The target was L-2-amino-thiazoline-4-carboxylic acid hydrolase from Streptomyces, and the binder was a helical minibinder of 65 residues.

Target sequence: MKMTDTHPASPVGDDIPYLQFWWLHDARWYQGVLKRYGPDAANEINEEAARFMARRVGRWCARRYGIRLDDRPLEEFLPRFALIQQIMFPDDRHMRIQHTLLSDSEWETAITDIFPKRMLRAAGTTDGYRCPCMAMRSGWFEAVGVSGQDERLECELEGGQACRFRMKVTRPGVNDDGTDGAAGADR

Starting binder: MTKAEEISKLLKKQAEFLLEMYQNAKSRGSPRAERIKKKAEEAIKYYKEYGIDSPVEEMKKKLKS

Modelled complex:
Amino acid sequence: MKMTDTHPASPVGDDIPYLQFWWLHDARWYQGVLKRYGPDAANEINEEAARFMARRVGRWCARRYGIRLDDRPLEEFLPRFALIQQIMFPDDRHMRIQHTLLSDSEWETAITDIFPKRMLRAAGTTDGYRCPCMAMRSGWFEAVGVSGQDERLECELEGGQACRFRMKVTRPGVNDDGTDGAAGADR
Amino acid sequence: MTKAEEISKLLKKQAEFLLEMYQNAKSRGSPRAERIKKKAEEAIKYYKEYGIDSPVEEMKKKLKS
């Protein structure tokens, strides 16, 4: 017997793809604005929505899981910070995320197999689309009180192999031991 | 789904995150690899203690090089 055969009175959410239902609604909102007002308006609205959602979810996660950078080492901070994304996208069919520490203040993030982007490509609706990834990341960092320089290095929708980001945090009193490699010796 | 099952899934994801970060640090020869390994060991210990149907032995194998 498949899990989808659960009793109708059972708790909602066992096998029901709630996130995919809401992504369908979200996609239709984007396309509705796109059709009527063009890609600039659609992308701006989408980024505003993504930033707002990311900030609110990030605040909830930060309170629940103690997500704060403070003077913590990145290897202590990042696993908890990643919970925000894991809660927003809880199925590895949605995306896979990897982090690589570059220094005591800097890391890269690579995201692959991004289900919403696969759906956009399959539907042929990527023309003019701007990924709200930087807006979403901005909301997450704001939610946990982290400042610094966040840079998108690669975008899967622009022909990249992944969506890649580099974040360098700003915090007092933390010595940067340099990026892995020879960069510090050269000045 | 129970609260215990949800906690077990989160602990599993924490351990898996740190294991992957360790493998990346180790393969790059990063001086941070040992600090990451220590955090991964802590995460695996918590998962063993509180997790349900834990693949702890597989995780421990990934820590060894």
């Amino acid at each position: 017997m498949k899990m989808t055969d659960t009793h109708p009175a059972s708790p909602v959410g066992d096998d029901i793809p709630y996130l995919q239902f809401w992504w369908l609604h979200d996609a239709r909102w984007y396309q509705g604005v796109l059709k009527r007002y063009g890609p600039d308006a659609a992308n701006e609205i989408n980024e505003e929505a993504a930033r707002f959602m990311a900030r609110r979810v990030g605040r909830w996660c930060a309170r629940r899981y103690g997500i704060r950078l403070d003077d913590r080492p990145l290897e202590e901070f990042l696993p908890r910070f990643a919970l925000i994304q894991q809660i927003m996208f809880p199925d590895d069919r949605h995306m896979r995320i990897q982090h690589t520490l570059l220094s005591d203040s800097e890391w890269e993030t690579a995201i692959t197999d991004i289900f919403p982007k696969r759906m956009l490509r399959a539907a042929g609706t990527t023309d003019g689309y701007r990924c709200p990834c930087m807006a979403m990341r901005s909301g997450w960092f704001e939610a946990v009180g982290v400042s610094g320089q966040d840079e998108r290095l690669e975008c899967e929708l622009e022909g990249g192999q992944a969506c890649r980001f580099r974040m360098k945090v700003t915090r007092p009193g933390v010595n940067d031991d340099g990026t892995d490699g020879a960069a510090g010796a050269d000045r | 789904m129970t609260k215990a099952e949800e906690i077990s899934k989160l602990l599993k994801k924490q351990a898996e995150f740190l294991l992957e970060m360790y493998q990346n640090a180790k393969s790059r020869g990063s001086p941070r690899a040992e600090r990451i390994k220590k955090k991964a060991e802590e995460a695996i210990k918590y998962y063993k203690e509180y997790g349900i149907d834990s693949p702890v032995e597989e995780m421990k194998k990934k820590l060894k090089s």

The site on the target combined a helical surface, including Y65 and the stretch from E75 to Q86, with a strand from H99 to S103 and the loop residue D104. The binder's first two helices lay against it. All structures and outcomes here were computed, and no affinity was measured. Each mutant was made from, and compared with, the best design so far, called the parent.

The first mutant was L10W/F17L. Binder L10 had rested on target Y65, and binder F17 on target L78, P79, A82 and H99. The pair appeared to impair predicted binding, and the model could not place the mutant with confidence. Tryptophan may have been too bulky, or leucine too small to replace the ring, but the effects could not be separated.

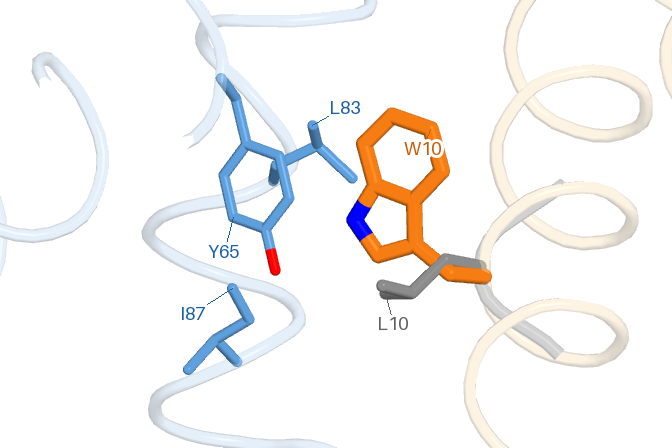
L10W laid onto the parent's pose near Y65, L83 and I87, with the old side chain gray, the new one orange and target residues blue. Only one of the repeated predictions is pictured each time, with dashes for its possible hydrogen bonds; a bond that most other predictions lack is treated as absent in the text.

R32L replaced an arginine that lay on target L101 and S103 and hydrogen-bonded to the backbone of L102. With this change, the binder was predicted to hold the target far more firmly, and the mutant became the parent. The leucine gave up the hydrogen bond but packed against all of these residues. A compact nonpolar group probably suited this leucine-bearing strand better than a long, charged one.

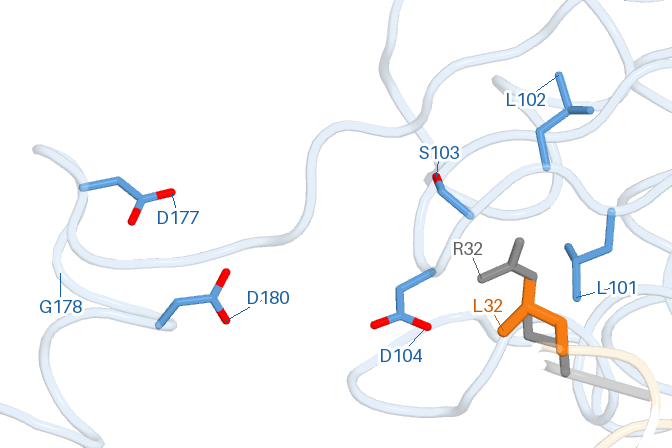
R32L beside target L101, L102, S103 and D104.

In L10E/M21I, the outgoing leucine had touched target Y65 and L83, and the methionine E75 and H99. Introducing the pair sharply decreased predicted affinity, and no reliable pose emerged. Burying a charge against nonpolar side chains is usually costly, though this mutant alone could not show which change was responsible.

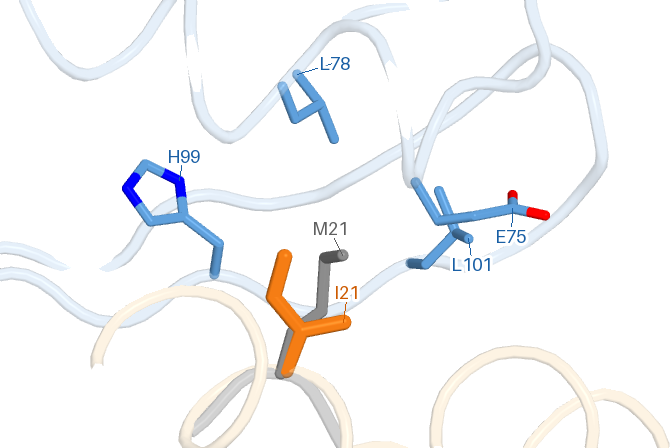
M21I laid onto the parent's pose near target E75, L78, H99 and L101.

R35E reversed the charge of a binder residue that formed salt bridges with target E75 and D104. The computed verdict was strongly unfavorable, and the binder's position was left uncertain. Glutamate presumably turned attraction to these acidic residues into repulsion.

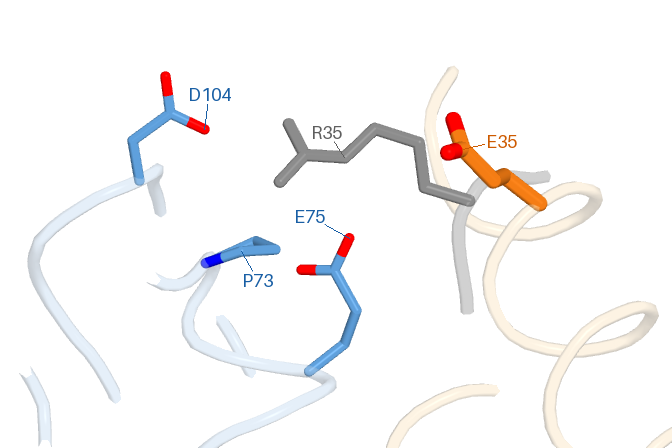
R35E laid onto the parent's pose near target P73, E75 and D104.

L18R changed a leucine that sat against target P79. With it in place, the modelled target was engaged much less well than by the parent. Yet the arginine kept the P79 contact, hydrogen-bonded to the backbone of E75 and formed a salt bridge with E76. Meanwhile, binder R35 and K39 stopped packing on E75, so the new polar bonds may have come at the expense of the second helix's fit.

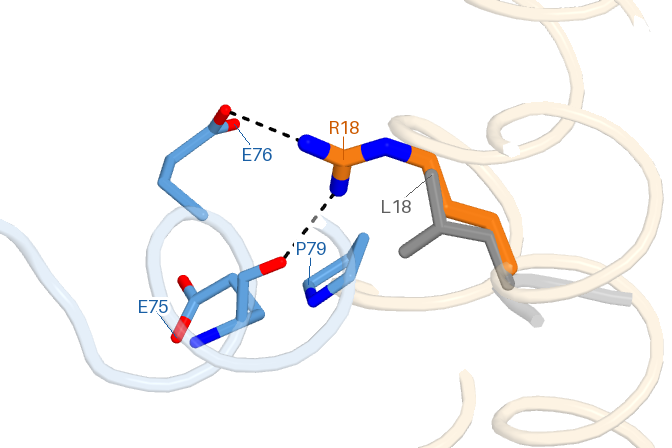
L18R with target E75, E76 and P79.

M21I was then tried alone, removing the methionine that reached target E75 and H99. This binder was predicted to bind far more weakly than the parent. Isoleucine touched L78 and P79 instead, while binder F17 shifted from L78 and H99 toward L83 and Q86. A short, branched side chain probably could not copy methionine's flexible reach. This change could have accounted for the L10E/M21I result by itself, leaving the effect of L10E unknown.

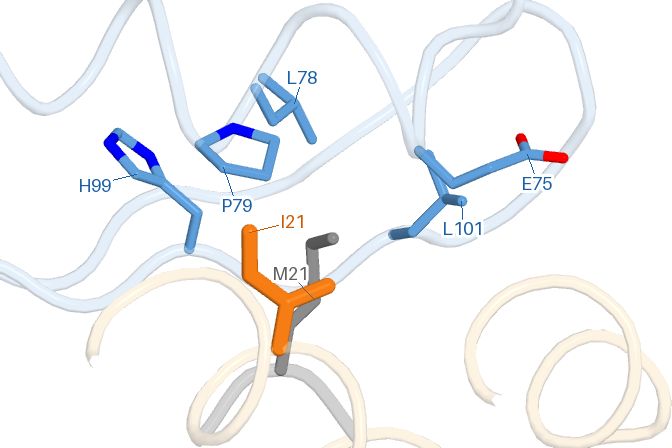
M21I among target E75, L78, P79, H99 and L101.

E20S/K60R altered a glutamate that hydrogen-bonded to target Q98 and a third-helix lysine with no lasting target contact. Together they appeared to improve predicted binding, and both were carried forward. Neither new residue touched the target consistently, so the contacts did not explain the gain, and neither change could be credited alone.

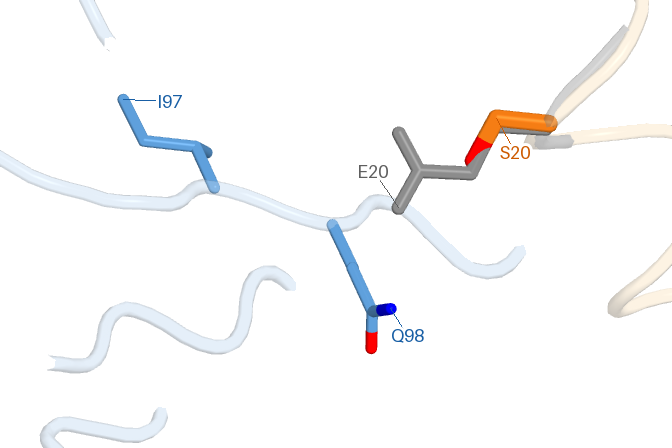
E20S near target I97 and Q98.

K13F replaced a lysine that only grazed target Q86 and D91. With this change, the modelled binder held the target more firmly, and it became the parent. The ring settled on A82, L83 and Q86, and binder E6 gained a hydrogen bond to target Y65. Phenylalanine likely covered a largely nonpolar patch of helix that lysine had left unused.

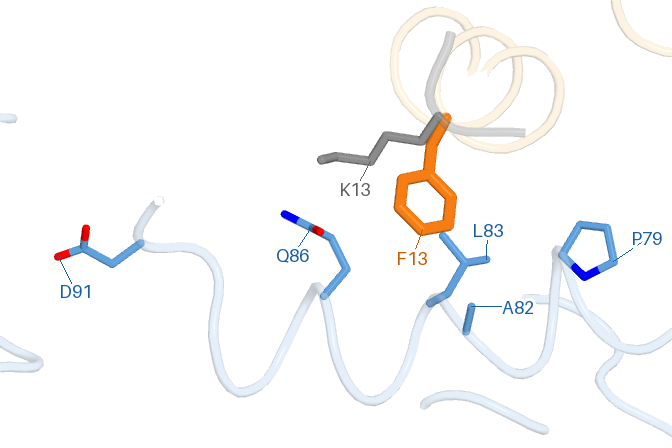
K13F with target P79, A82, L83, Q86 and D91.

M21P returned to the methionine lying against target E75 and H99. Introducing proline greatly decreased the expected affinity. It touched H99 and L101 but, like isoleucine, missed E75, again suggesting that reach mattered. Proline also lacks a backbone amide hydrogen and may have distorted the binder's helix.

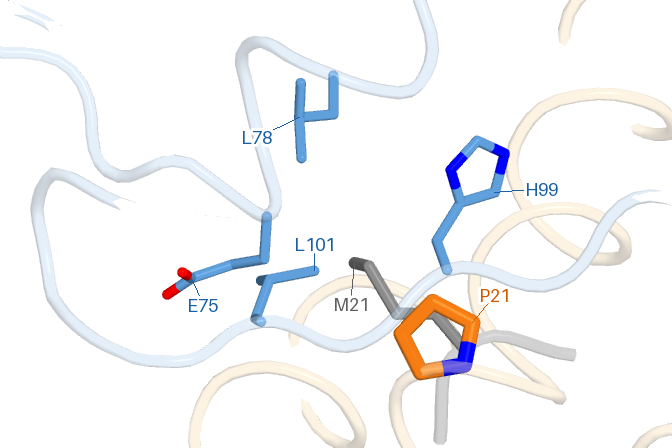
M21P near target E75, L78, H99 and L101.

Q14Y put an aromatic ring where glutamine had leaned on target P79. The prediction was unfavorable. Tyrosine reached both P79 and R80, and binder M21 picked up L78 and P79, but binder F17 lost its contact with L78. The extra bulk may have disturbed the way the first helix sat.

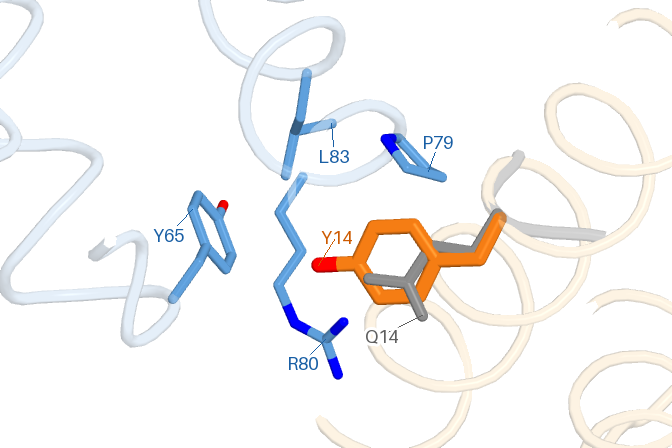
Q14Y with target Y65, P79, R80 and L83.

F17A/N24H changed the phenylalanine nestled among target L78, P79, A82 and H99, along with an asparagine that hydrogen-bonded to T100 and the backbone of H99. With both changes in place, predicted engagement was poorer than the parent's. Alanine retained only P79, and histidine lay against Q98 without the old hydrogen bonds. Either loss could have been responsible.

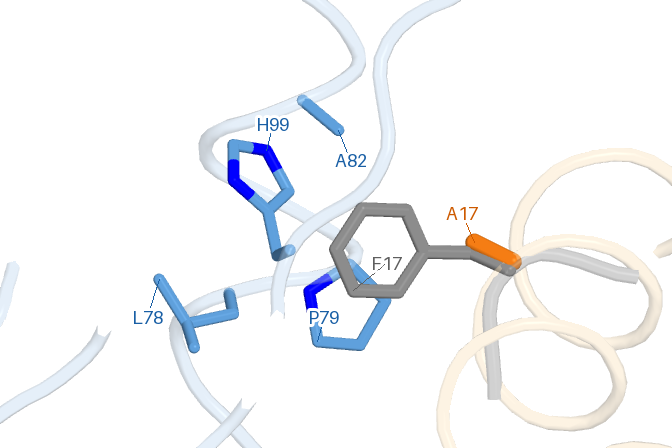
F17A near target L78, P79, A82 and H99.

F13R exchanged the ring on target A82, L83 and Q86 for a positively charged side chain. This binder was expected to bind more weakly than the parent. Arginine merely brushed Q86, much as the original lysine had, supporting the inference that this patch rewarded nonpolar coverage.

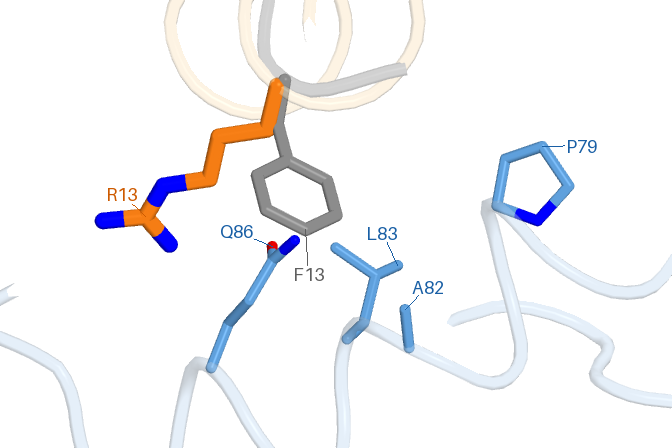
F13R near target P79, A82, L83 and Q86.

N24Y changed, on its own, the asparagine bonded to target T100 and the H99 backbone. It appeared to impair binding in the model. Tyrosine packed on Q98 and T100 without those hydrogen bonds, and binder L18 and M21 lost touch with target E75, as they had in F17A/N24H. A small amide probably fitted the strand's polar groups better than either ring.

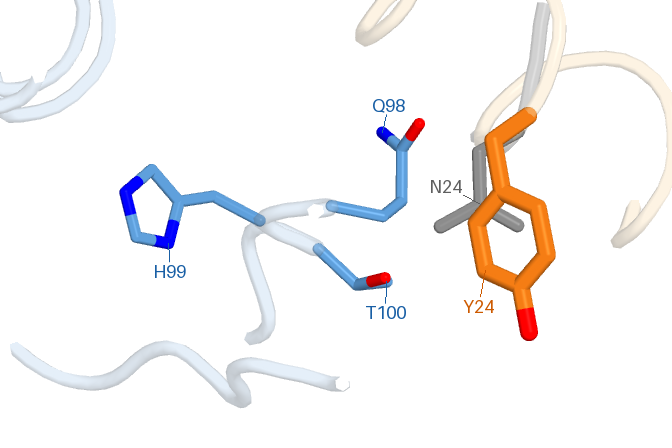
N24Y beside target Q98, H99 and T100.

L10I swapped the leucine on target Y65 and L83 for its isomer. The binder was predicted to hold the target about as firmly as before, and the parent was retained. Isoleucine made the same contacts, suggesting that this spot tolerated a different shape at the same size and hydrophobicity.

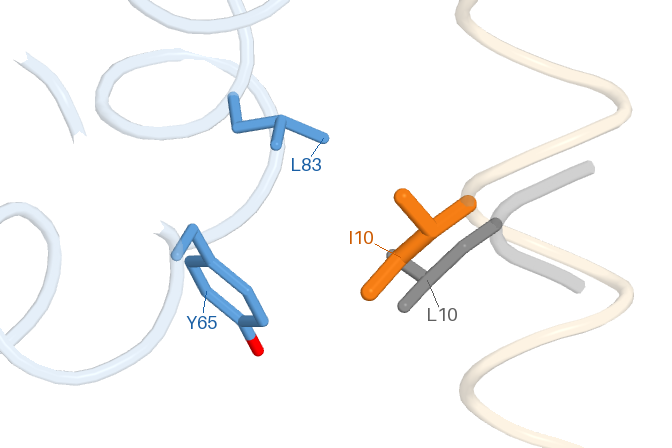
L10I against target Y65 and L83.

E6W replaced a glutamate that formed a salt bridge with target R64 and a hydrogen bond with Y65. Introducing it decreased predicted affinity. Tryptophan packed on Y65 but made neither polar interaction, and that packing apparently did not repay the loss.

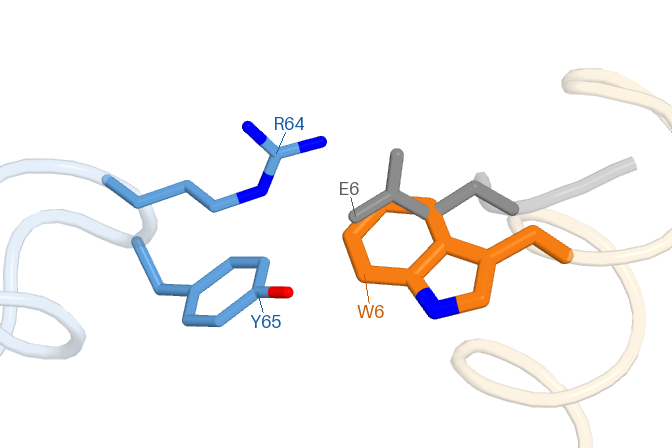
E6W with target R64 and Y65.

The best design overall carried K13F/E20S/R32L/K60R. It had a confidently modelled interface and was predicted to bind far better than the starting binder.

Final binder: MTKAEEISKLLKFQAEFLLSMYQNAKSRGSPLAERIKKKAEEAIKYYKEYGIDSPVEEMRKKLKS

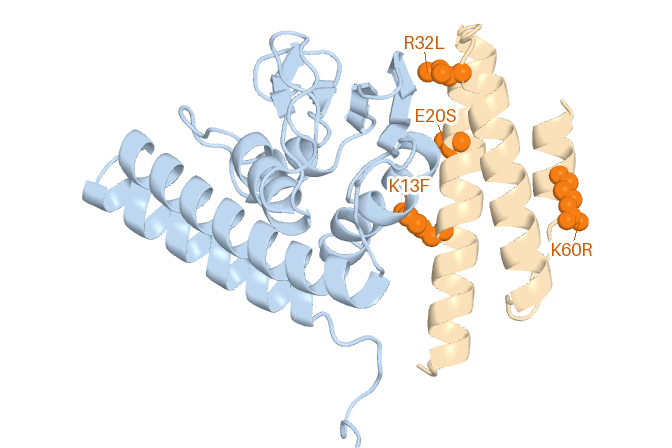
The whole final complex, with the target pale blue, the binder pale orange and side chains that differ from the start shown as orange spheres.

For this target, the predictions favored nonpolar side chains over the helical surface and the strand's leucines. On the binder, that meant leucine or isoleucine at 10 against target Y65 and L83, phenylalanine at 13 over A82 and L83, leucine at 18 on P79, methionine at 21 reaching E75 and H99, and leucine at 32 along L101 to S103. Binder F17 also looked worth keeping, although it was never changed alone.

Around that packing, the predictions favored matched polar partners: binder E6 for target R64 and Y65, binder N24 for H99 and T100, and binder R35 for E75 and D104. They argued against positive charge at binder positions 13, 18 and 32, negative charge at 35, isoleucine or proline at 21, and large rings at 6, 14 and 24. New contacts tended not to help when they displaced existing ones.